The target is a HigB family toxin of a type II toxin-antitoxin system from Sphaerotilaceae, possibly a single domain of the protein.

Target sequence: MNVVSQTRLRLFWTTHPTAKGSLANWYRTVSHARWTCFADVRKTYNSADLVGNFVVFNIGDYFRVVVDIAYATRHVYIKHVFTHPEYERWNP

Starting nanobody binder, numbered sequentially along the chain: EVQLLESGGGLVQPGGSLRLSCAASGRLTDVLMEAWFRQAPGKERELVSEISDNGNTDYADSVKGRFTISRDNSKNTLYLQMNSLKPEDTAVYYCNAITVSGNDVEDYWGQGTLVTVSS

Here is the predicted structure of the unmutated complex.
């Protein structure tokens, strides 16, 4: 998938250094993935959730990545990167 | 230990151009992302541009259309082409690389190269 923008991940782990390893691995995995539907996403990340039009990834127990996926163009748009408390306060 | 080495900094007039280079002292494998950061006196270090292993690029809004990040895979060298330079581009420029091998994520930084834009 074409991930836009990896910069949101770098900015997040600059202030949350413990997220760097898991988010870098998430970006690597998604960048090489070829998803055509949400079922394909779940084959890669079985805990991924569909919340409205967003896909939410659990990155360890503490971090969440919220994306919008355009399957036809193979784009993944990073909308938010949250700690668990930030995600709990987020109202999509 | 692998070190990143920046070069190509210097003094240039407003509207001028510079090309920065970043080379590794040894082989880096499993490079996921490479970037240029800059730090002006009295300011925090900021991301200027980034390139991923897939060739995806990103730019700070302040440099879009003026700066171009690129990589020569045969020389394992990262470049930043800086055009239409402004006094606010004056900073120390750092290259960065992130490698991912299994669960190991490593972060490499250069020592920096000074860019001064002044009339």
């Amino acid at each position: 998938m074409n991930v836009v923008s990896q910069t949101r991940l770098r900015l997040f782990w600059t202030t949350h250094p413990t997220a760097k390893g898991s988010l870098a691995n998430w970006y690597r995995t998604v960048s090489h993935a070829r998803w055509t539907c949400f079922a394909d996403v779940r084959k890669t990340y079985n805990s991924a959730d569909l919340v409205g039009n967003f896909v939410v990834f659990n990155i360890g127990d503490y971090f969440r990545v919220v994306v919008d996926i355009a399957y036809a163009t193979r784009h993944v748009y990073i909308k938010h990167v949250f700690t668990h408390p930030e995600y709990e306060r987020w109202n999509p | 230990e692998v070190q990143l080495l920046e070069s190509g900094g210097g003094l240039v007039q407003p509207g001028g151009s510079l090309r920065l280079s970043c080379a590794a002292s040894g082989r880096l494998t499993d490079v996921l992302m490479e970037a240029w950061f800059r730090q002006a006196p009295g300011k925090e270090r900021e991301l200027v541009s980034e390139i991923s292993d897939n060739g995806n690029t990103d730019y700070a809004d302040s440099v879009k259309g003026r700066f171009t990040i690129s990589r020569d895979n045969s020389k394992n060298t990262l470049y930043l082409q800086m055009n239409s330079l402004k006094p606010e581009d004056t900073a120390v420029y750092y290259c960065n690389a992130i490698t991912v091998s299994g669960n190991d994520v490593e972060d490499y930084w250069g020592q920096g190269t000074l860019v001064t834009v002044s009339s």

All structures and changes in binding here are predictions, not measurements.

Trial 1 is D58E, in CDR2. Assuming the binder acquires this substitution, the complex is predicted to be about as stable as before. D58 hydrogen-bonds to target S5 and T7. The longer glutamate keeps the bond to S5 and gives up the one to T7, packing against S5 and Q6 instead. The exchange seems even, and the starting design remains the parent sequence.

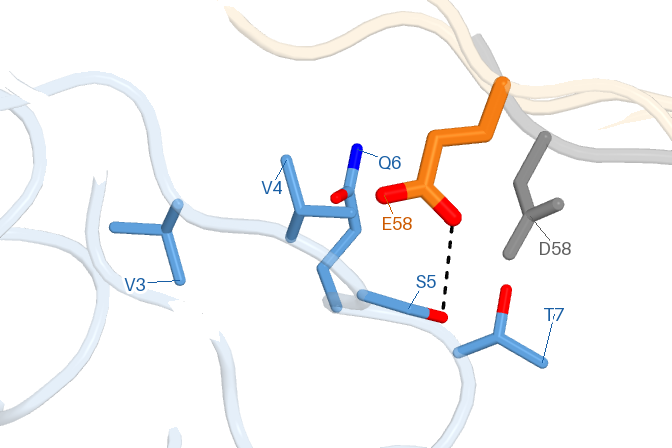
D58E beside target V3, V4, S5, Q6 and T7, with the old side chain gray, the new one orange and target residues blue. The close-ups each come from a single predicted structure, whose polar contacts are dashed; the text counts only contacts that most of the models share.

Trial 2 is L32Y, in CDR1. With it, the binder is expected to bind far less tightly. L32 lies against A24, Y27 and R28 on a target helix. The tyrosine variant has no reliable pose, so its contacts are unknown, but a large, rigid ring may not fit where the leucine sits. L32 stays.

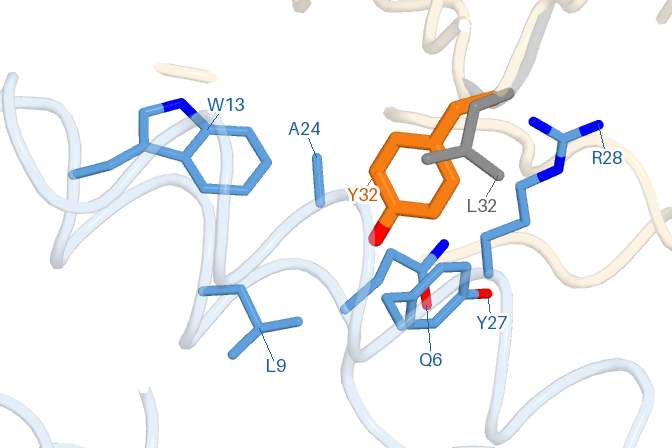
L32Y, laid onto the earlier design's pose, with target Q6, L9, W13, A24, Y27 and R28.

Trial 3 is G102A, in CDR3. According to the structural model, it leaves binding essentially unaffected. Glycine and alanine both only graze target N25 and R28, so the added methyl has little to work with. Elsewhere, binder S52 and D58 pick up packing on target Q6 and T7, and binder N56 bonds to the backbone of target V3, to no evident benefit. The parent sequence is unchanged.

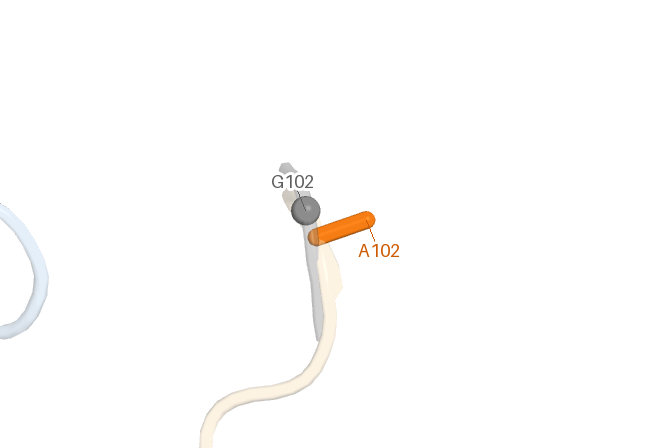
G102A, with no target residue close enough to be drawn.

Trial 4 is D53H, in CDR2. The variant's predicted grip on the target tightens greatly. The aspartate only brushes target H32, whereas the histidine packs against target Y27 and hydrogen-bonds to S31. A ring meeting an aromatic surface, in place of a largely idle charge, probably explains the gain. It comes even though binder S52 loses its bond to target Y27, and binder L47 and E50 lose some packing. The gains at binder S52, N56 and D58 also appear with G102A, so they are unlikely to be the cause. D53H enters the parent sequence.

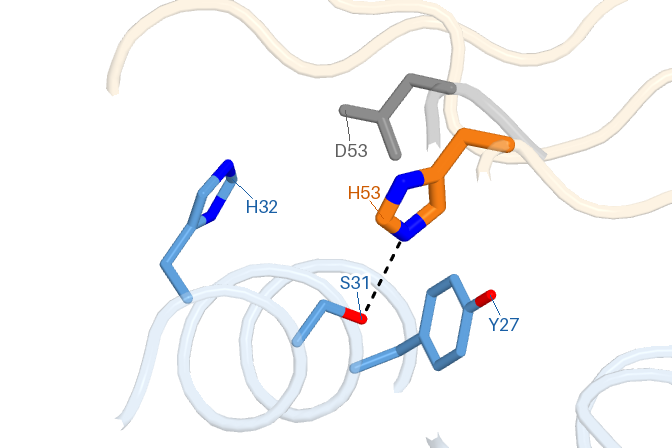
D53H with target Y27, S31 and H32.

Trial 5 is D107W, in CDR3. Carrying it, the modelled complex appears far less stable than that of the parent sequence. D107 forms a salt bridge with target K20, and the tryptophan variant cannot be placed with confidence. Losing the charge pair, adding so much bulk, or both could be responsible. D107 is kept.

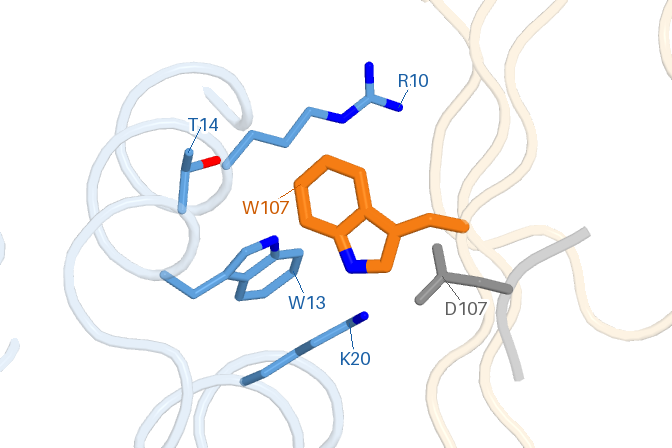
D107W with target R10, W13, T14 and K20.

Trial 6 is V100M, in CDR3. Assuming the binder acquires it, the complex is predicted to be more stable. Valine packs only on target R28, while methionine extends across A24, N25 and R28. The longer nonpolar side chain seems to cover more of this helix face. Among other shifts, binder D30 gains a salt bridge with target R28 and binder L47 loses its packing on target R10. The parent sequence now carries D53H+V100M.

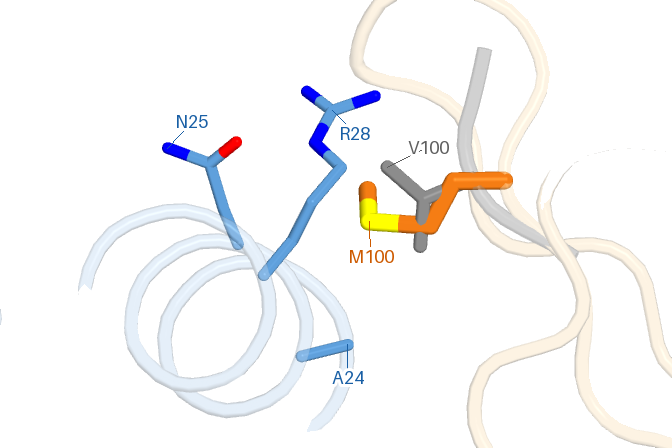
V100M with target A24, N25 and R28.

Trial 7 returns to D58E on this new background. With it, the binder is expected to bind about as tightly. Here both acids hydrogen-bond to target T7 and pack against it, and glutamate also touches S5. The site appears to accept either length, and D58 stays.

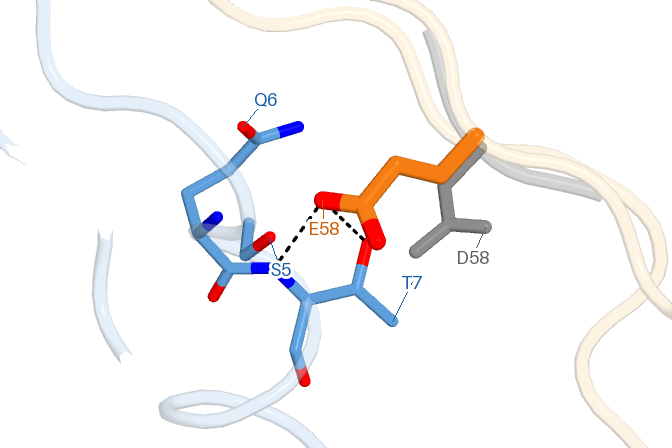
D58E with target S5, Q6 and T7.

Trial 8 is V105Q, in CDR3. According to the structural model, it decreases binding to the target. V105 covers target K20, G21 and A24, but glutamine keeps only K20, and the bridge from binder D30 to target R28 also disappears. Glycine and alanine leave a shallow patch with no polar side chains, which likely suits a compact hydrophobic group better than an amide. V105 is retained.

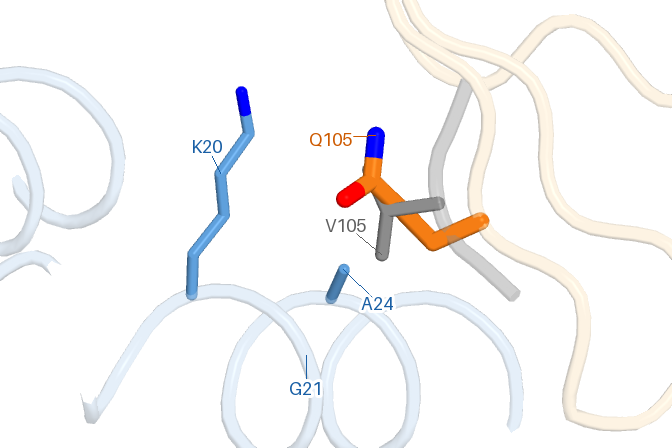
V105Q with target K20, G21 and A24.

Trial 9 is H53F, in CDR2. The variant's computed grip neither tightens nor loosens appreciably. Phenylalanine still packs on target Y27 and replaces the hydrogen bond to S31 with packing. Binder M100 gains a backbone bond to target R28 as binder D30 loses its salt bridge there. Since both rings do equally well, ring packing or removal of the original charge probably matters more than the bond to S31. The parent sequence keeps H53.

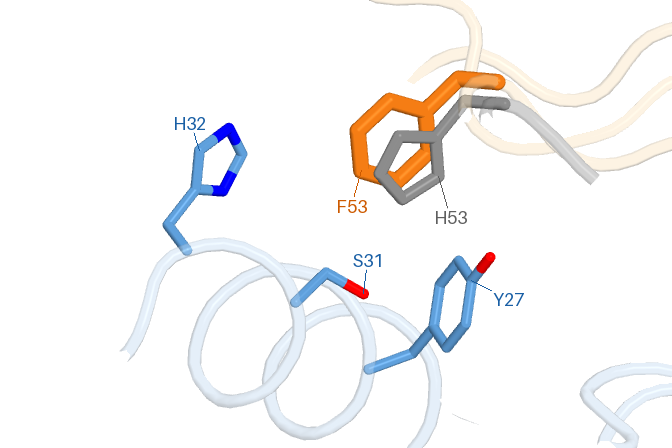
H53F with target Y27, S31 and H32.

Trial 10 is S52D, in CDR2. Carrying it, the predicted complex appears less stable than that of the parent sequence. Aspartate keeps the serine's packing on target Q6 and adds a hydrogen bond to Y27, but its neighbours rearrange. Binder E50 loses its bond to target Q6 and its packing on T7, binder H53 bonds to target Y27 instead of S31, and binder N54 bonds to target N2. Confining another negative charge near E50 may cost more than the new bonds return. S52 stays.

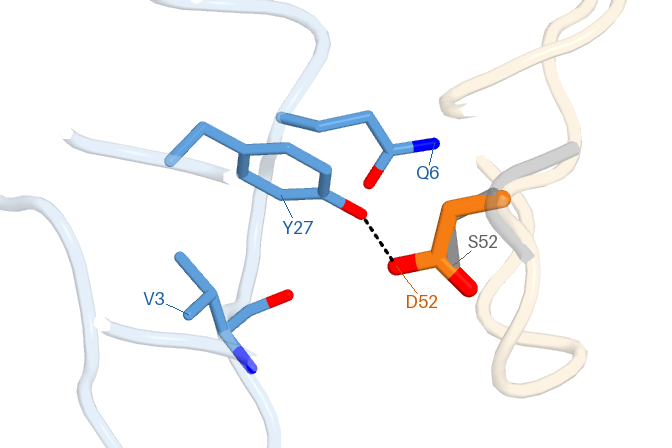
S52D with target V3, Q6 and Y27.

Trial 11 is I98E, in CDR3. Assuming the binder acquires it, the complex is predicted to be far less stable. Isoleucine packs against target R10, while glutamate forms salt bridges with R10 and K20, and binder V105 slips off target A24. The charges look complementary, but R10 and K20 already have acidic partners in binder E50 and D107. The new bridges probably cannot repay the lost hydrophobic packing and the cost of stripping water from a carboxylate. I98 is kept.

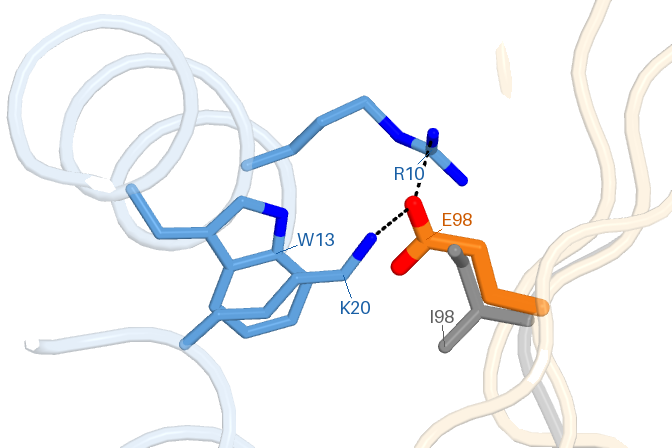
I98E with target R10, W13 and K20.

Trial 12 is S52R, in CDR2. With it, the binder is expected to bind far less tightly. The small serine rests against target Q6, and the arginine variant yields no trustworthy pose. Taken with S52D, this suggests a confined site that tolerates neither extra size nor charge well. The parent sequence is unchanged.

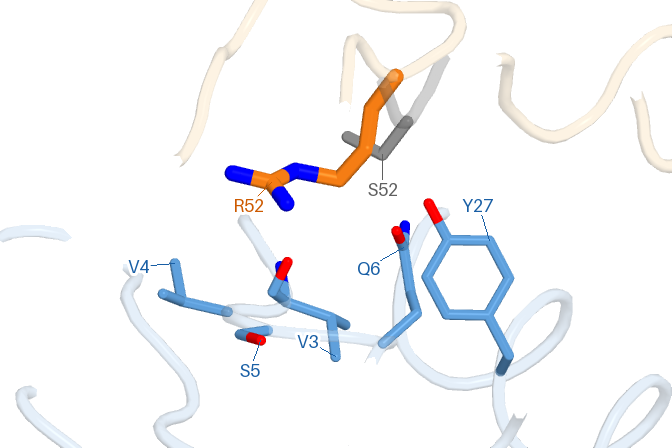
S52R with target V3, V4, S5, Q6 and Y27.

Trial 13 is N54Q, in CDR2. According to the structural model, it increases binding to the target. In the parent sequence, asparagine hardly reaches target N2 and S31. Glutamine hydrogen-bonds to the backbone of target M1, V3 and S31 and packs on S31, while binder L47 regains contact with target R10. The extra methylene apparently lets the amide span the gap between the target's N-terminus and its helix. The parent sequence becomes D53H+N54Q+V100M.

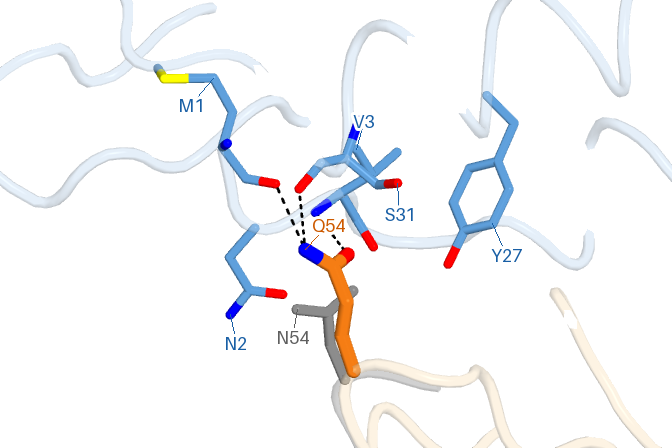
N54Q with target M1, N2, V3, Y27 and S31.

Trial 14 is T29D, in CDR1. The variant's predicted grip on the target stays about the same. Neither residue makes a lasting contact with the target, so the added charge has no partner. Binder I98 loses its packing on target W13 without a clear penalty. T29 stays.

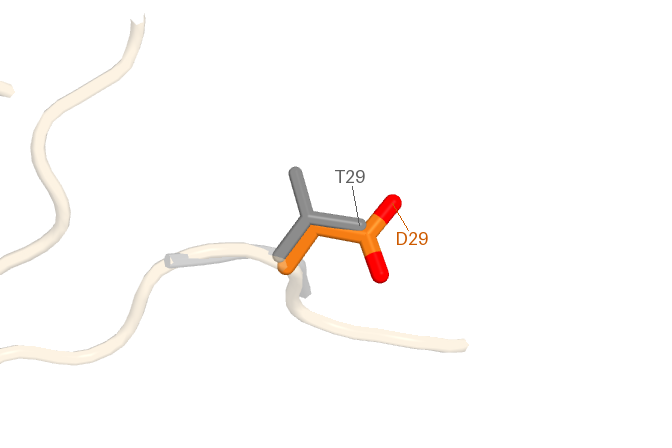
T29D, with no target residue near enough to be drawn.

Trial 15 repeats S52R, now with Q54 present. Carrying it, the modelled complex appears far less stable than that of the parent sequence. Serine again packs on target Q6, and the arginine variant again settles into no dependable pose. The added backbone bonds from binder Q54 do not seem to offset the likely crowding, and S52 is retained.

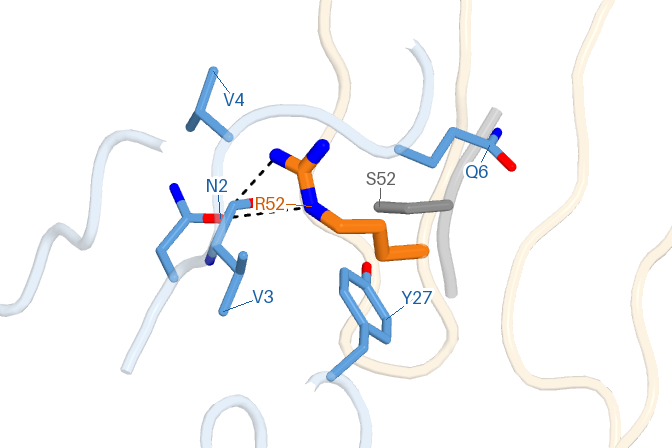
S52R with target N2, V3, V4, Q6 and Y27.

Trial 16 is N56Q, in CDR2. Assuming the binder acquires it, the complex is predicted to be about as stable as before. N56 hydrogen-bonds to target N2 and the backbone of V3. Q56 instead packs on target V4 and makes a backbone hydrogen bond with Q6. Unlike N54, this asparagine already has partners, so lengthening it seems merely to trade contacts. N56 stays.

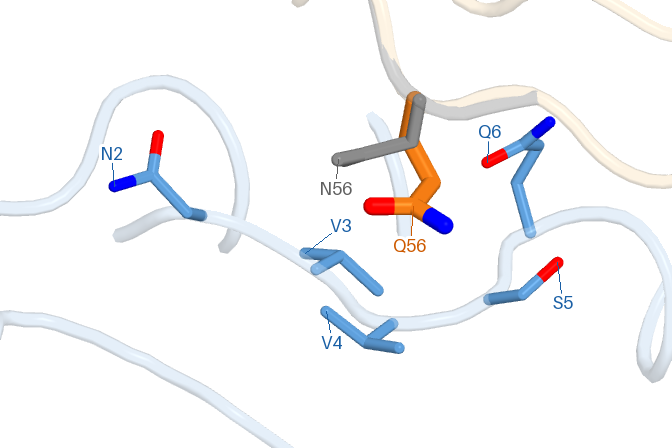
N56Q with target N2, V3, V4, S5 and Q6.

Trial 17 is M100L, in CDR3. With it, the binder is expected to bind about as tightly. Leucine covers target A24, N25 and R28 as methionine does and adds a backbone bond to R28, while binder V105 loses contact with target A24. Nonpolar reach beyond that of valine seems to matter here more than the exact shape. M100 is kept.

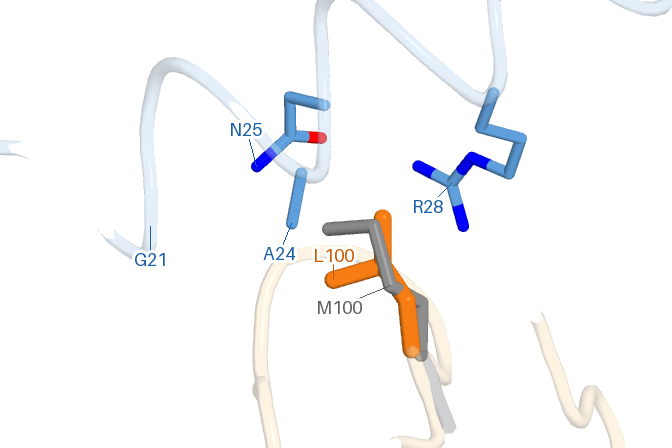
M100L with target G21, A24, N25 and R28.

The best design overall is D53H+N54Q+V100M, with a confidently modelled interface and predicted binding far better than at the start.

Final sequence: EVQLLESGGGLVQPGGSLRLSCAASGRLTDVLMEAWFRQAPGKERELVSEISHQGNTDYADSVKGRFTISRDNSKNTLYLQMNSLKPEDTAVYYCNAITMSGNDVEDYWGQGTLVTVSS

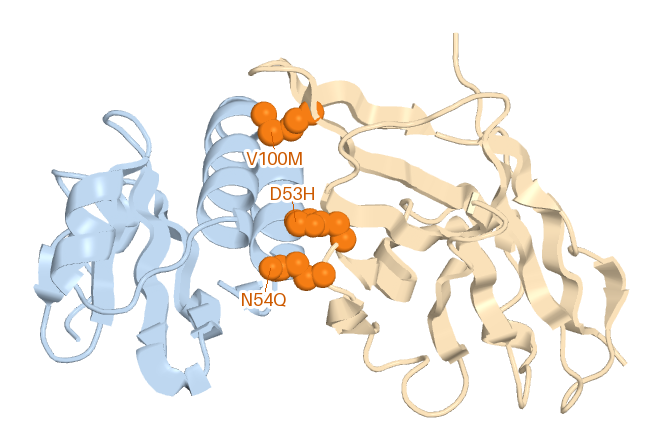
The whole final complex, with the target pale blue, the binder pale orange and the side chains that differ from the start as orange spheres.

The predictions favor a binder that covers the target's helical face from K20 to S31 with well-fitted, mostly nonpolar side chains. That means leucine at binder position 32, a ring such as histidine or phenylalanine at 53 against target Y27, methionine or leucine at 100 across target A24, N25 and R28, and valine at 105 over target G21 and A24.

Around target R10 and W13, the models favor hydrophobic I98, with binder E50 pairing with R10 and binder D107 with target K20. Binder M33, F37, L47 and N96 also contact R10, though they, like E50, are not varied here. Toward the target's N-terminus, polar side chains of suitable reach are favored: glutamine at 54, either amide at 56 and either acid at 58, with a small, neutral serine at 52.

The predictions argue against large aromatics at 32 and 107, a polar amide at 105, and charge at 52 or 98, even when that charge makes new hydrogen bonds or salt bridges. The substitutions tried at 29 and 102 make little difference. Predicted binding improves where a side chain that makes little contact is replaced by one that reaches more of the target.